Biochemist: The target is a PqqD family protein from Pseudooceanicola: MPYARSVAGYDLEAHSGGLILRARSGSTEHRLDRVSGLVYTFCDGRTSNCEIAGYLAMILGDAAPGPREMDRIITRLSLLGLVEVQPSASAA

The starting nanobody, numbered sequentially along its chain: QVQLVESGGGLVQPGGSLRLSCAASRSLSSFVRMGWYRQAPGKERESVASHLILDRTRYADSVKGRFTISRDNAKNTVYLQMNSLKPEDTAVYYCTTLDLETLERSWGQGTQVTVSS

Here is the predicted structure of the unmutated complex.
């Protein structure tokens, strides 16, 4: 199962139910809605994307992303440079 | 607003044990994540142990097998059992939570753990 690990160097701020990520160097800022923010908070390189989907199902119930939407969220986070996708779990 | 109160820190000899407690002002079901970070002098704050939803736990490699996170939902309290303590475990230990609804992270005031011969 694929894994995602958050990229270091962002300060996180809760905002309107979602997250704002501000790069510590430069002026880059990303805004995530609640669902994408929840996904991001679990991206530790040691929780599979399948496990994250299970957590979101428990938190969000019927509003949880299905498999295709989960893949889209992870892909978007990767394209924004916020996570790195890996085929296997990271140590620590 | 969540209040987190740590206790149980102190001075202990290498090889000793301590149990930290973190009492939360709200039900633990309010959090997607709760756990412990530590900060040694001159170092960045680092994750030590965390409790995820569905009873999943995570540990830093440096503490695996020695530290155990647990919780008592009735008391709204998270624990960190620290065994086989080493001088490098010396740090201020902070309890932290991530709010399920807002994604706001909250921190306790910290409790000092000192491991010295």
């Amino acid at each position: 199962m694929p894994y995602a690990r958050s990229v270091a160097g962002y300060d996180l701020e809760a905002h309107s139910g979602g997250l704002i990520l501000r790069a510590r160097s430069g002026s880059t800022e990303h805004r995530l809605d609640r669902v994408s923010g929840l996904v991001y908070t679990f991206c530790d390189g040691r929780t599979s994307n399948c496990e994250i989907a299970g957590y979101l199902a428990m938190i969000l119930g019927d509003a949880a992303p299905g498999p295709r939407e989960m893949d889209r969220i992870i892909t978007r986070l990767s394209l924004l440079g916020l996570v790195e996708v890996q085929p296997s779990a990271s140590a620590a | 607003q969540v209040q987190l109160v740590e206790s149980g820190g102190g001075l202990v000899q290498p090889g000793g044990s301590l149990r930290l407690s973190c009492a939360a002002s709200r039900s633990l079901s309010s959090f997607v994540r709760m756990g412990w970070y530590r900060q040694a002098p001159g170092k960045e704050r680092e994750s030590v142990a965390s409790h995820l939803i569905l009873d999943r736990t995570r540990y830093a490699d440096s503490v695996k097998g020695r530290f155990t996170i647990s919780r008592d939902n009735a008391k709204n309290t998270v624990y960190l059992q620290m065994n086989s303590l080493k001088p490098e475990d010396t740090a201020v230990y902070y309890c932290t939570t991530l709010d399920l609804e807002t994604l706001e992270r909250s921190w306790g005031q910290g409790t000092q753990v000192t491991v010295s011969s």

Structural biologist: Every structure and binding outcome here comes from computation rather than experiment.

Biochemist: The first round puts tyrosine in place of Leu103, in the binder's CDR3, which rests against the target's Gly18, Leu19, Gly37 and Leu38. How does it stack up against the starting design?

Structural biologist: Far behind in predicted binding, with no reliable docked position. The glycines probably leave a recess that fits leucine but not a large ring with a polar tip.

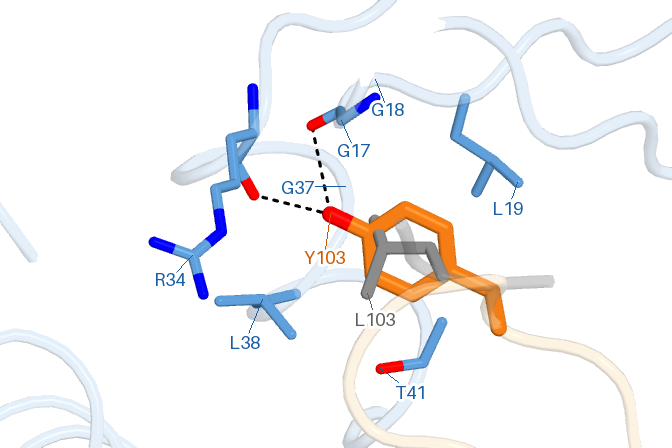
Tyrosine in place of Leu103 near target Gly18, Leu19, Gly37 and Leu38, with the old side chain gray, the new one orange and the target's residues blue. Dashes in these pictures mark polar contacts in a single prediction; the text counts only contacts that most of the models share.

Biochemist: Next is glutamate in place of Ile53, in CDR2, which touches the target's Tyr55 and Ile59. Is predicted binding worse?

Structural biologist: Yes, much worse, and no convincing complex emerges. Burying a charge against that hydrophobic helical surface is probably costly.

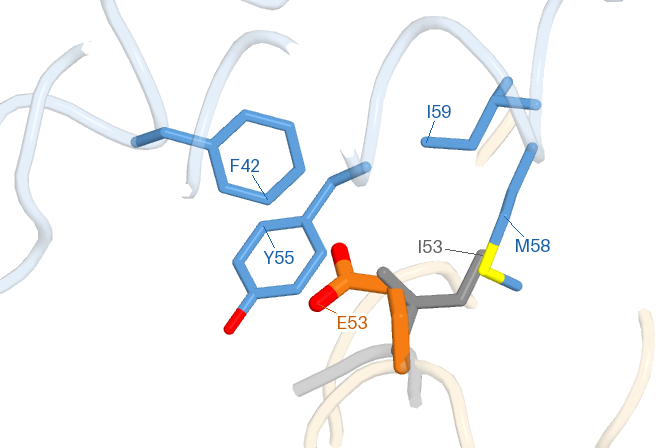
Glutamate in place of Ile53, near target Tyr55 and Ile59.

Biochemist: Take lysine in place of Arg33, in CDR1, with isoleucine in place of Leu98, in CDR3. The arginine hydrogen-bonds to the backbone of target Thr41, and the leucine packs against that threonine. What would you anticipate?

Structural biologist: A predicted improvement, making this the current lead. Both contacts persist, and the binder's framework Asp61 gains a salt bridge to target Arg46. The fit may be subtly better, but neither substitution can be credited alone.

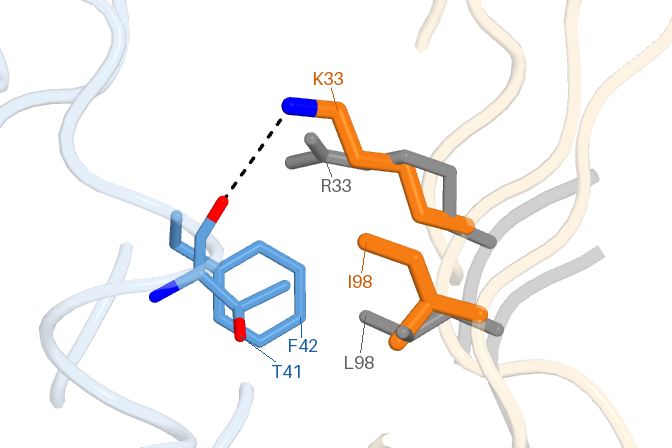
Lysine in place of Arg33 and isoleucine in place of Leu98, near target Thr41 and Phe42.

Biochemist: Rate asparagine in place of Arg58, in CDR2, with threonine in place of Leu100, in CDR3. The arginine forms a salt bridge with target Asp44 and hydrogen bonds with Thr47 and the Arg46 backbone. The leucine touches target Ile59, and its backbone bonds to Arg34.

Structural biologist: Most likely neutral for predicted binding, so neither is kept. Asn58 hydrogen-bonds to target Asp44 and Thr47, and binder Arg56 picks up the Arg46 backbone. Thr100 keeps the backbone bond but loses Ile59, while binder Glu104 leaves target Ala14. Gains and losses may cancel.

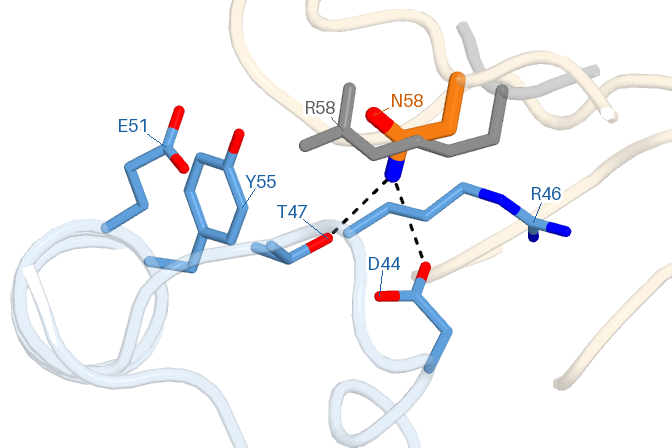
Asparagine in place of Arg58, near target Asp44, Arg46 and Thr47.

Biochemist: Does arginine in place of Leu103, in the recess by target Leu19 and Leu38, tighten or loosen the modelled complex?

Structural biologist: It loosens it greatly, leaving no dependable pose. A long, charged side chain seems as unsuited to that nonpolar spot as tyrosine.

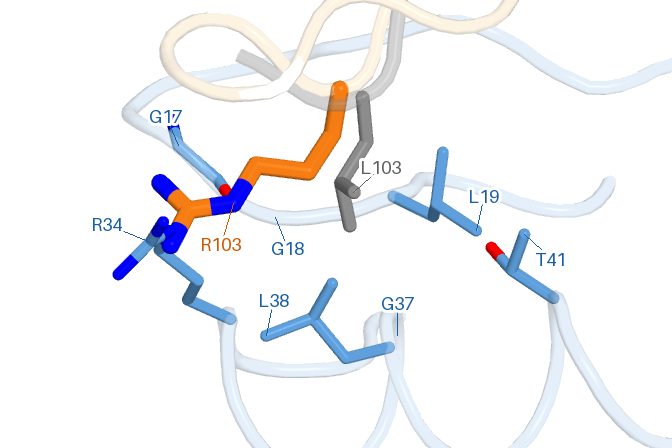
Arginine in place of Leu103, overlaid on the earlier pose near target Leu19 and Leu38.

Biochemist: How does threonine in place of Glu104, the CDR3 residue lying against target Ala14, compare with the current lead?

Structural biologist: It is predicted to fall far behind, without a credible docking. That one small contact doesn't explain so large an effect.

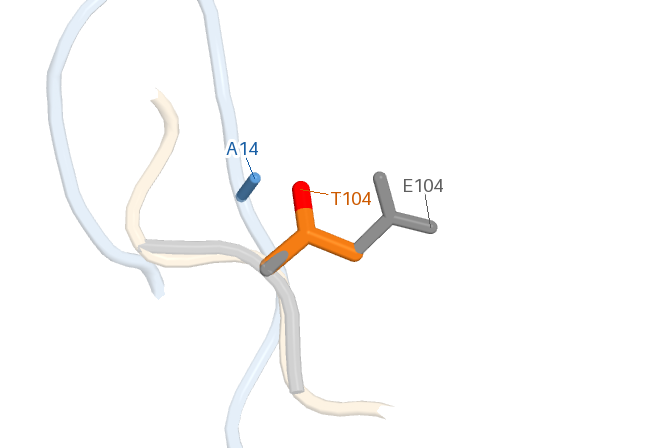
Threonine in place of Glu104, near target Ala14.

Biochemist: Now isoleucine in place of Leu54, which packs from CDR2 against target Tyr55 and Met58. Is predicted binding worse?

Structural biologist: Yes, by a wide margin. Ile54 keeps both partners and binder Val32 gains target Leu38, but binder Lys33 loses its bond to Thr41 and Ile53 leaves Tyr55. Branching nearer the backbone may displace the neighbours.

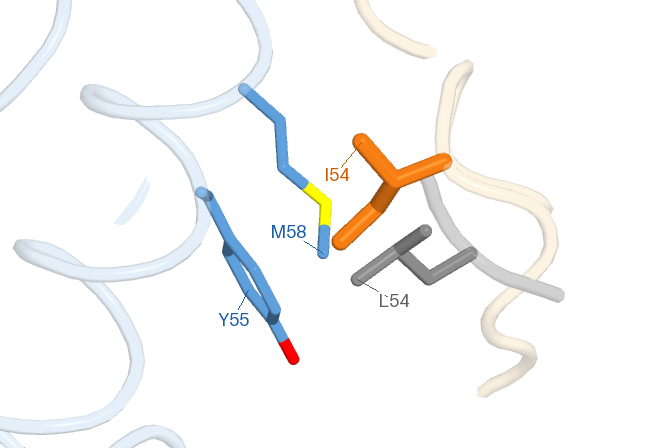
Isoleucine in place of Leu54, near target Tyr55 and Met58.

Biochemist: What would you expect from histidine in place of Thr102, a CDR3 residue that only grazes target Ala14, Gly17 and Gly18?

Structural biologist: A steep decline in predicted binding. The binder docks differently, with His102 just brushing target Gly17. The original arrangement may lack room for a ring.

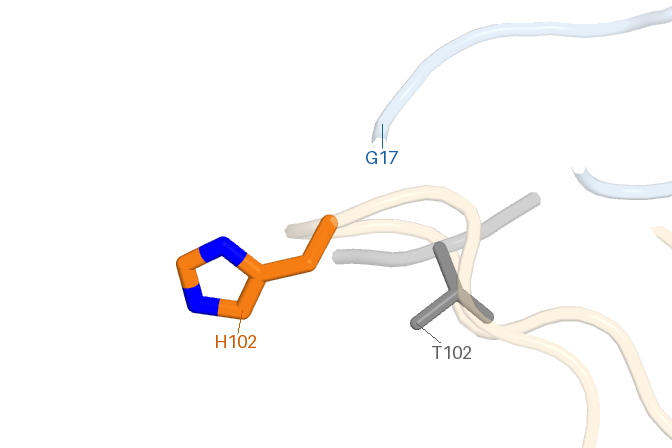
Histidine in place of Thr102, near target Gly17.

Biochemist: Rate leucine in place of Val32, in CDR1, which lightly touches target Leu38, Thr41, Phe42 and Ile59.

Structural biologist: Most likely harmful to predicted binding. Leu32 packs against target Leu19, Leu38 and Thr41, but in a different pose. The added bulk probably forces the binder to shift.

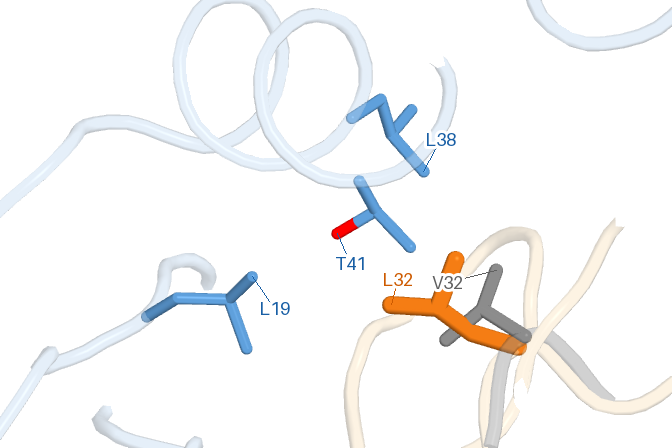
Leucine in place of Val32, with the old binder overlaid on the new pose near target Leu19, Leu38 and Thr41.

Biochemist: Does asparagine in place of Lys33, which bonds to the backbone of target Thr41, tighten or loosen the modelled complex?

Structural biologist: It loosens it severely, and no trustworthy pose remains. Asparagine is uncharged and probably too short to reach the backbone as lysine and arginine do.

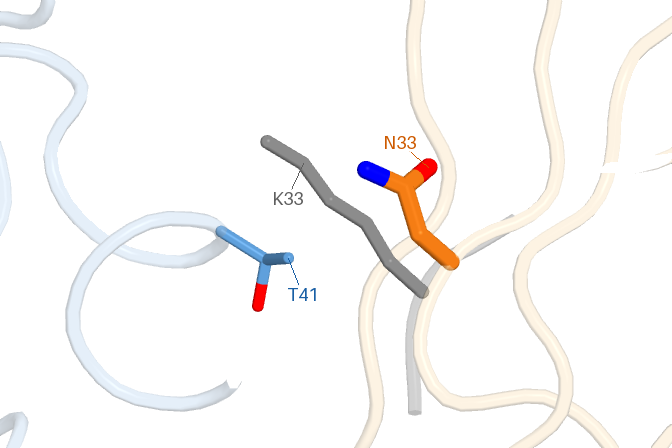
Asparagine in place of Lys33, near target Thr41.

Biochemist: Tyrosine in place of Leu103 comes up again, now in the current lead, where leucine still meets target Gly18, Leu19, Gly37 and Leu38. How does it stack up?

Structural biologist: Far behind in the prediction, again without a settled pose. The substitutions at binder positions 33 and 98 apparently make no room for the ring.

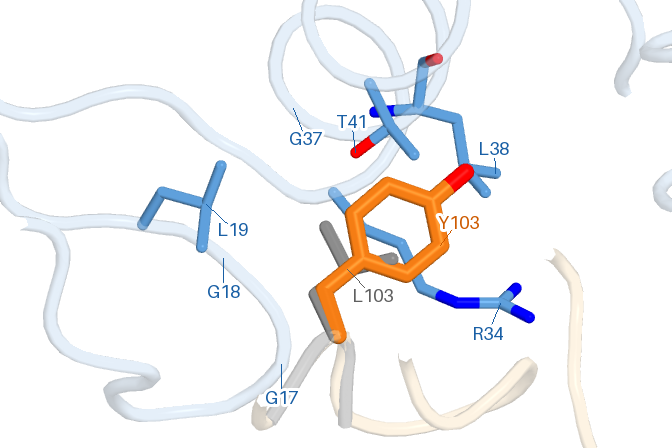
Tyrosine in place of Leu103, overlaid on the earlier pose near target Gly18, Leu19, Gly37 and Leu38.

Biochemist: Is predicted binding worse with proline in place of Leu52, the CDR2 residue against target Phe42?

Structural biologist: Yes, much worse. Pro52 makes no lasting contact, binder Ile53 leaves target Tyr55 and Ile59, and Lys33 loses its hydrogen bond. Proline may distort the start of the loop.

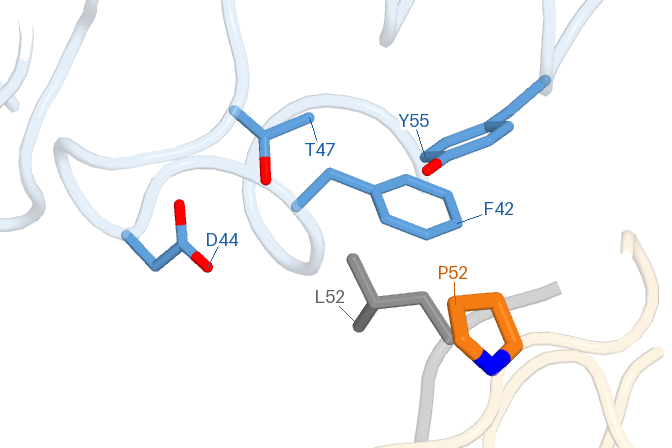
Proline in place of Leu52, near target Phe42 and Tyr55.

Biochemist: And proline in place of Ile53, which lies against target Tyr55 and Ile59? What would you anticipate?

Structural biologist: An improvement in predicted binding, and it becomes the current lead. Pro53 nestles against target Phe42, Tyr55 and Met58, although binder Arg58 loses its salt bridge to Asp44. Unlike glutamate, the ring suits a hydrophobic patch, and it may also steady the loop.

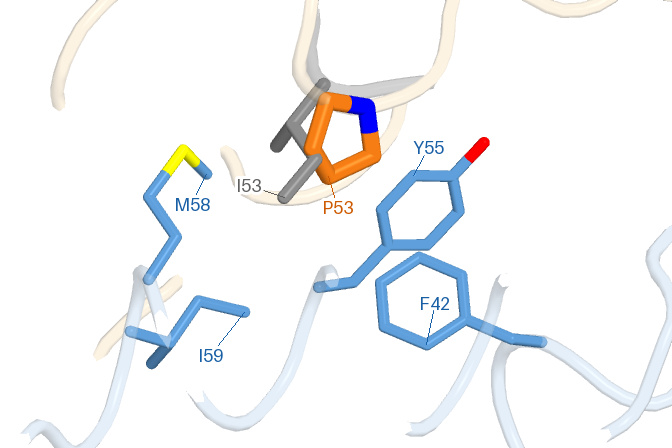
Proline in place of Ile53, near target Phe42, Tyr55, Met58 and Ile59.

Biochemist: Rate alanine in place of Val32, which now packs against target Phe42 and Ile59.

Structural biologist: Most likely beneficial to predicted binding, and it is carried forward. Ala32 only skims target Leu38 and Phe42. Taken with the leucine result, this suggests that less bulk here lets the surrounding residues seat better.

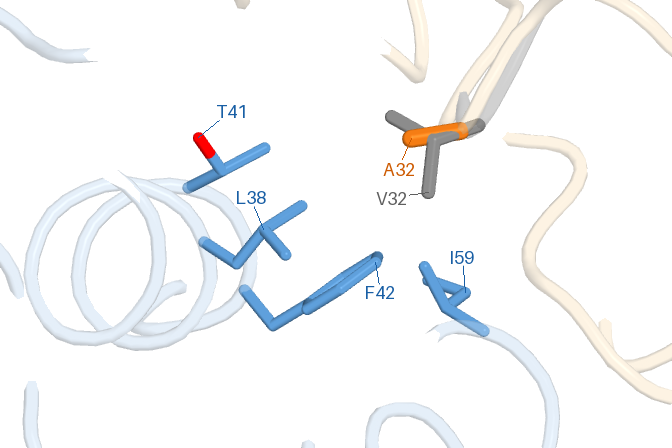
Alanine in place of Val32, near target Leu38, Phe42 and Ile59.

Biochemist: Does alanine in place of Leu52, currently touching target Phe42 and Tyr55, tighten or loosen the modelled complex?

Structural biologist: It loosens it. Ala52 keeps only Tyr55, and although binder Lys33 gains Phe42, Pro53 loses Met58. A methyl group probably underfills the space.

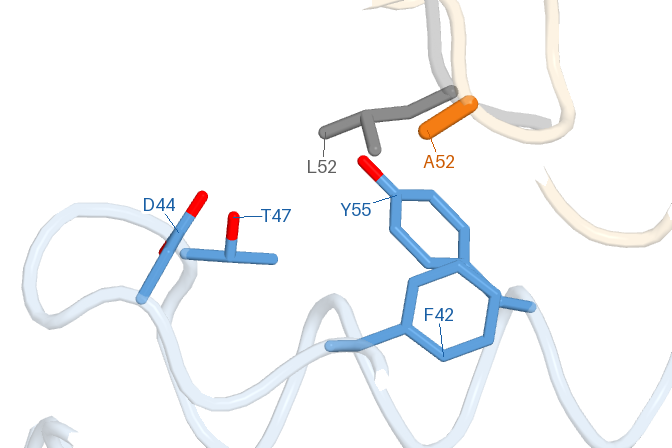
Alanine in place of Leu52, near target Phe42 and Tyr55.

Biochemist: How does proline in place of Leu103, against target Gly18, Leu19, Gly37 and Leu38, compare with the current lead?

Structural biologist: Behind it in predicted binding, though the complex holds. Pro103 trades target Gly18 for Arg34, and binder Arg105 gains a backbone hydrogen bond with target Leu12. A compact nonpolar ring seems tolerated, but probably fills the recess less well than leucine.

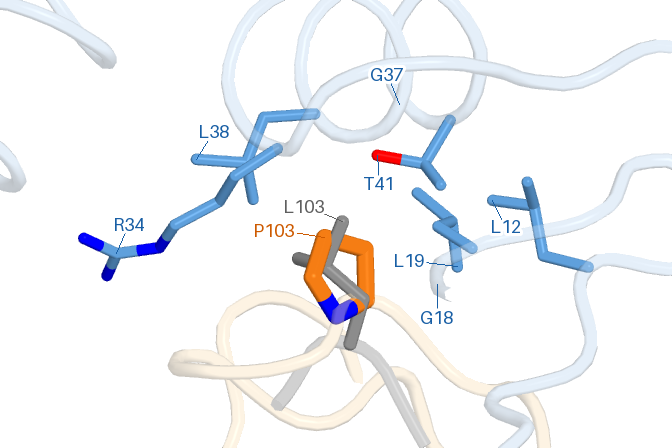
Proline in place of Leu103, near target Leu19, Arg34, Gly37 and Leu38.

Biochemist: Consider aspartate in place of Arg56, in CDR2, which forms a salt bridge with target Glu51 and packs against Tyr55. Is predicted binding worse?

Structural biologist: No, it is better, and this becomes the current lead. Asp56 packs against Tyr55 and hydrogen-bonds to it, while binder Lys33 adds packing on Thr41. Those gains may outweigh the like charge beside target Glu51, which binder Arg58 could help offset.

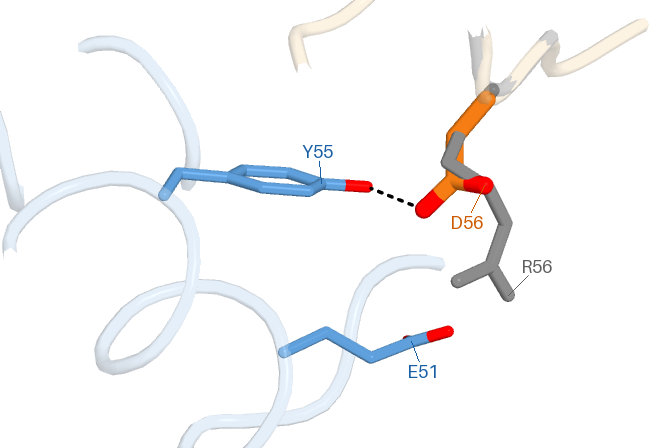
Aspartate in place of Arg56, near target Glu51 and Tyr55.

Biochemist: What would you expect from glutamate in place of Arg58, which now pairs with target Glu51 and bonds to Thr47 and the Arg46 backbone?

Structural biologist: A sharp predicted decline, with no reliable complex. Neutral asparagine is tolerated in the earlier paired round, so the likely trouble is another negative charge near target Asp44 and Glu51 and binder Asp56.

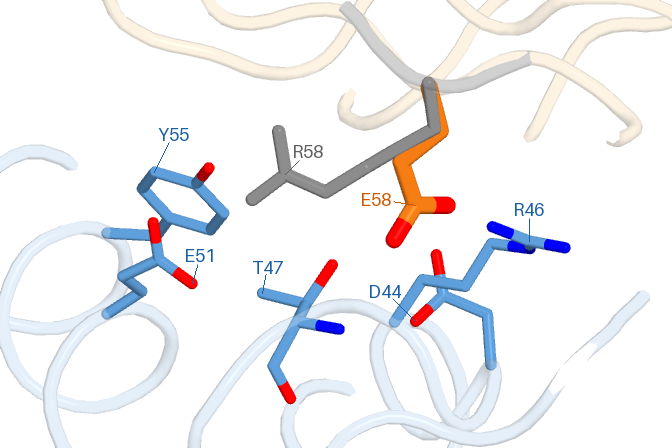
Glutamate in place of Arg58, overlaid on the earlier pose near target Asp44, Arg46, Thr47 and Glu51.

Biochemist: Rate histidine in place of Leu52, still against target Phe42 and Tyr55.

Structural biologist: Most likely very harmful to predicted binding. His52 keeps both partners, but binder Lys33, Pro53 and Arg58 lose packing on target Thr41, Met58 and Arg46, respectively. The rigid, polar ring probably unsettles its neighbours.

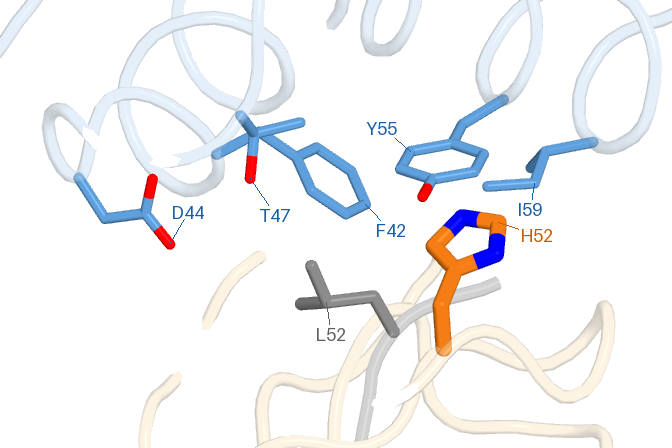
Histidine in place of Leu52, near target Phe42 and Tyr55.

Biochemist: Which design comes out best overall?

Structural biologist: The one carrying Ala32, Lys33, Pro53, Asp56 and Ile98, predicted to bind far better than the start, with a confidently modelled interface: QVQLVESGGGLVQPGGSLRLSCAASRSLSSFAKMGWYRQAPGKERESVASHLPLDDTRYADSVKGRFTISRDNAKNTVYLQMNSLKPEDTAVYYCTTIDLETLERSWGQGTQVTVSS

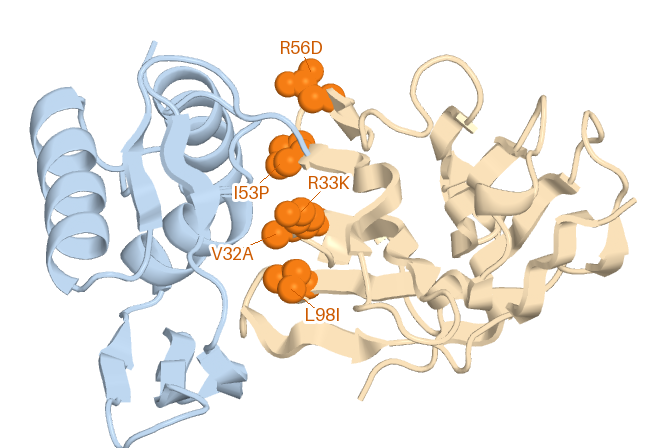
The final complex, with the target pale blue, the binder pale orange and the side chains that differ from the start as orange spheres.

Biochemist: So what does this target want from a binder?

Structural biologist: The predictions favor closely fitted nonpolar side chains on two patches. Binder Leu52, Pro53 and Leu54 cover target Phe42, Tyr55 and Met58, while binder Leu103 fills the recess at Gly18, Leu19, Gly37 and Leu38. Between them, binder position 32 does best small, and position 33 needs a long hydrogen-bond donor for target Thr41, with Ile98 packing alongside.

Polar contacts surround that core. Binder Asp56 bonds to target Tyr55, Arg58 pairs with Glu51, Asp61 pairs with Arg46, and the backbone at 100 and 101 holds target Arg34.

In the binder, the predictions argue against bulk at 32 or 102, large polar residues at 103, negative charge at 53 or 58, and replacing Leu52, Leu54 or Glu104. A substitution can keep its own contacts and still fare badly if its neighbours lose theirs.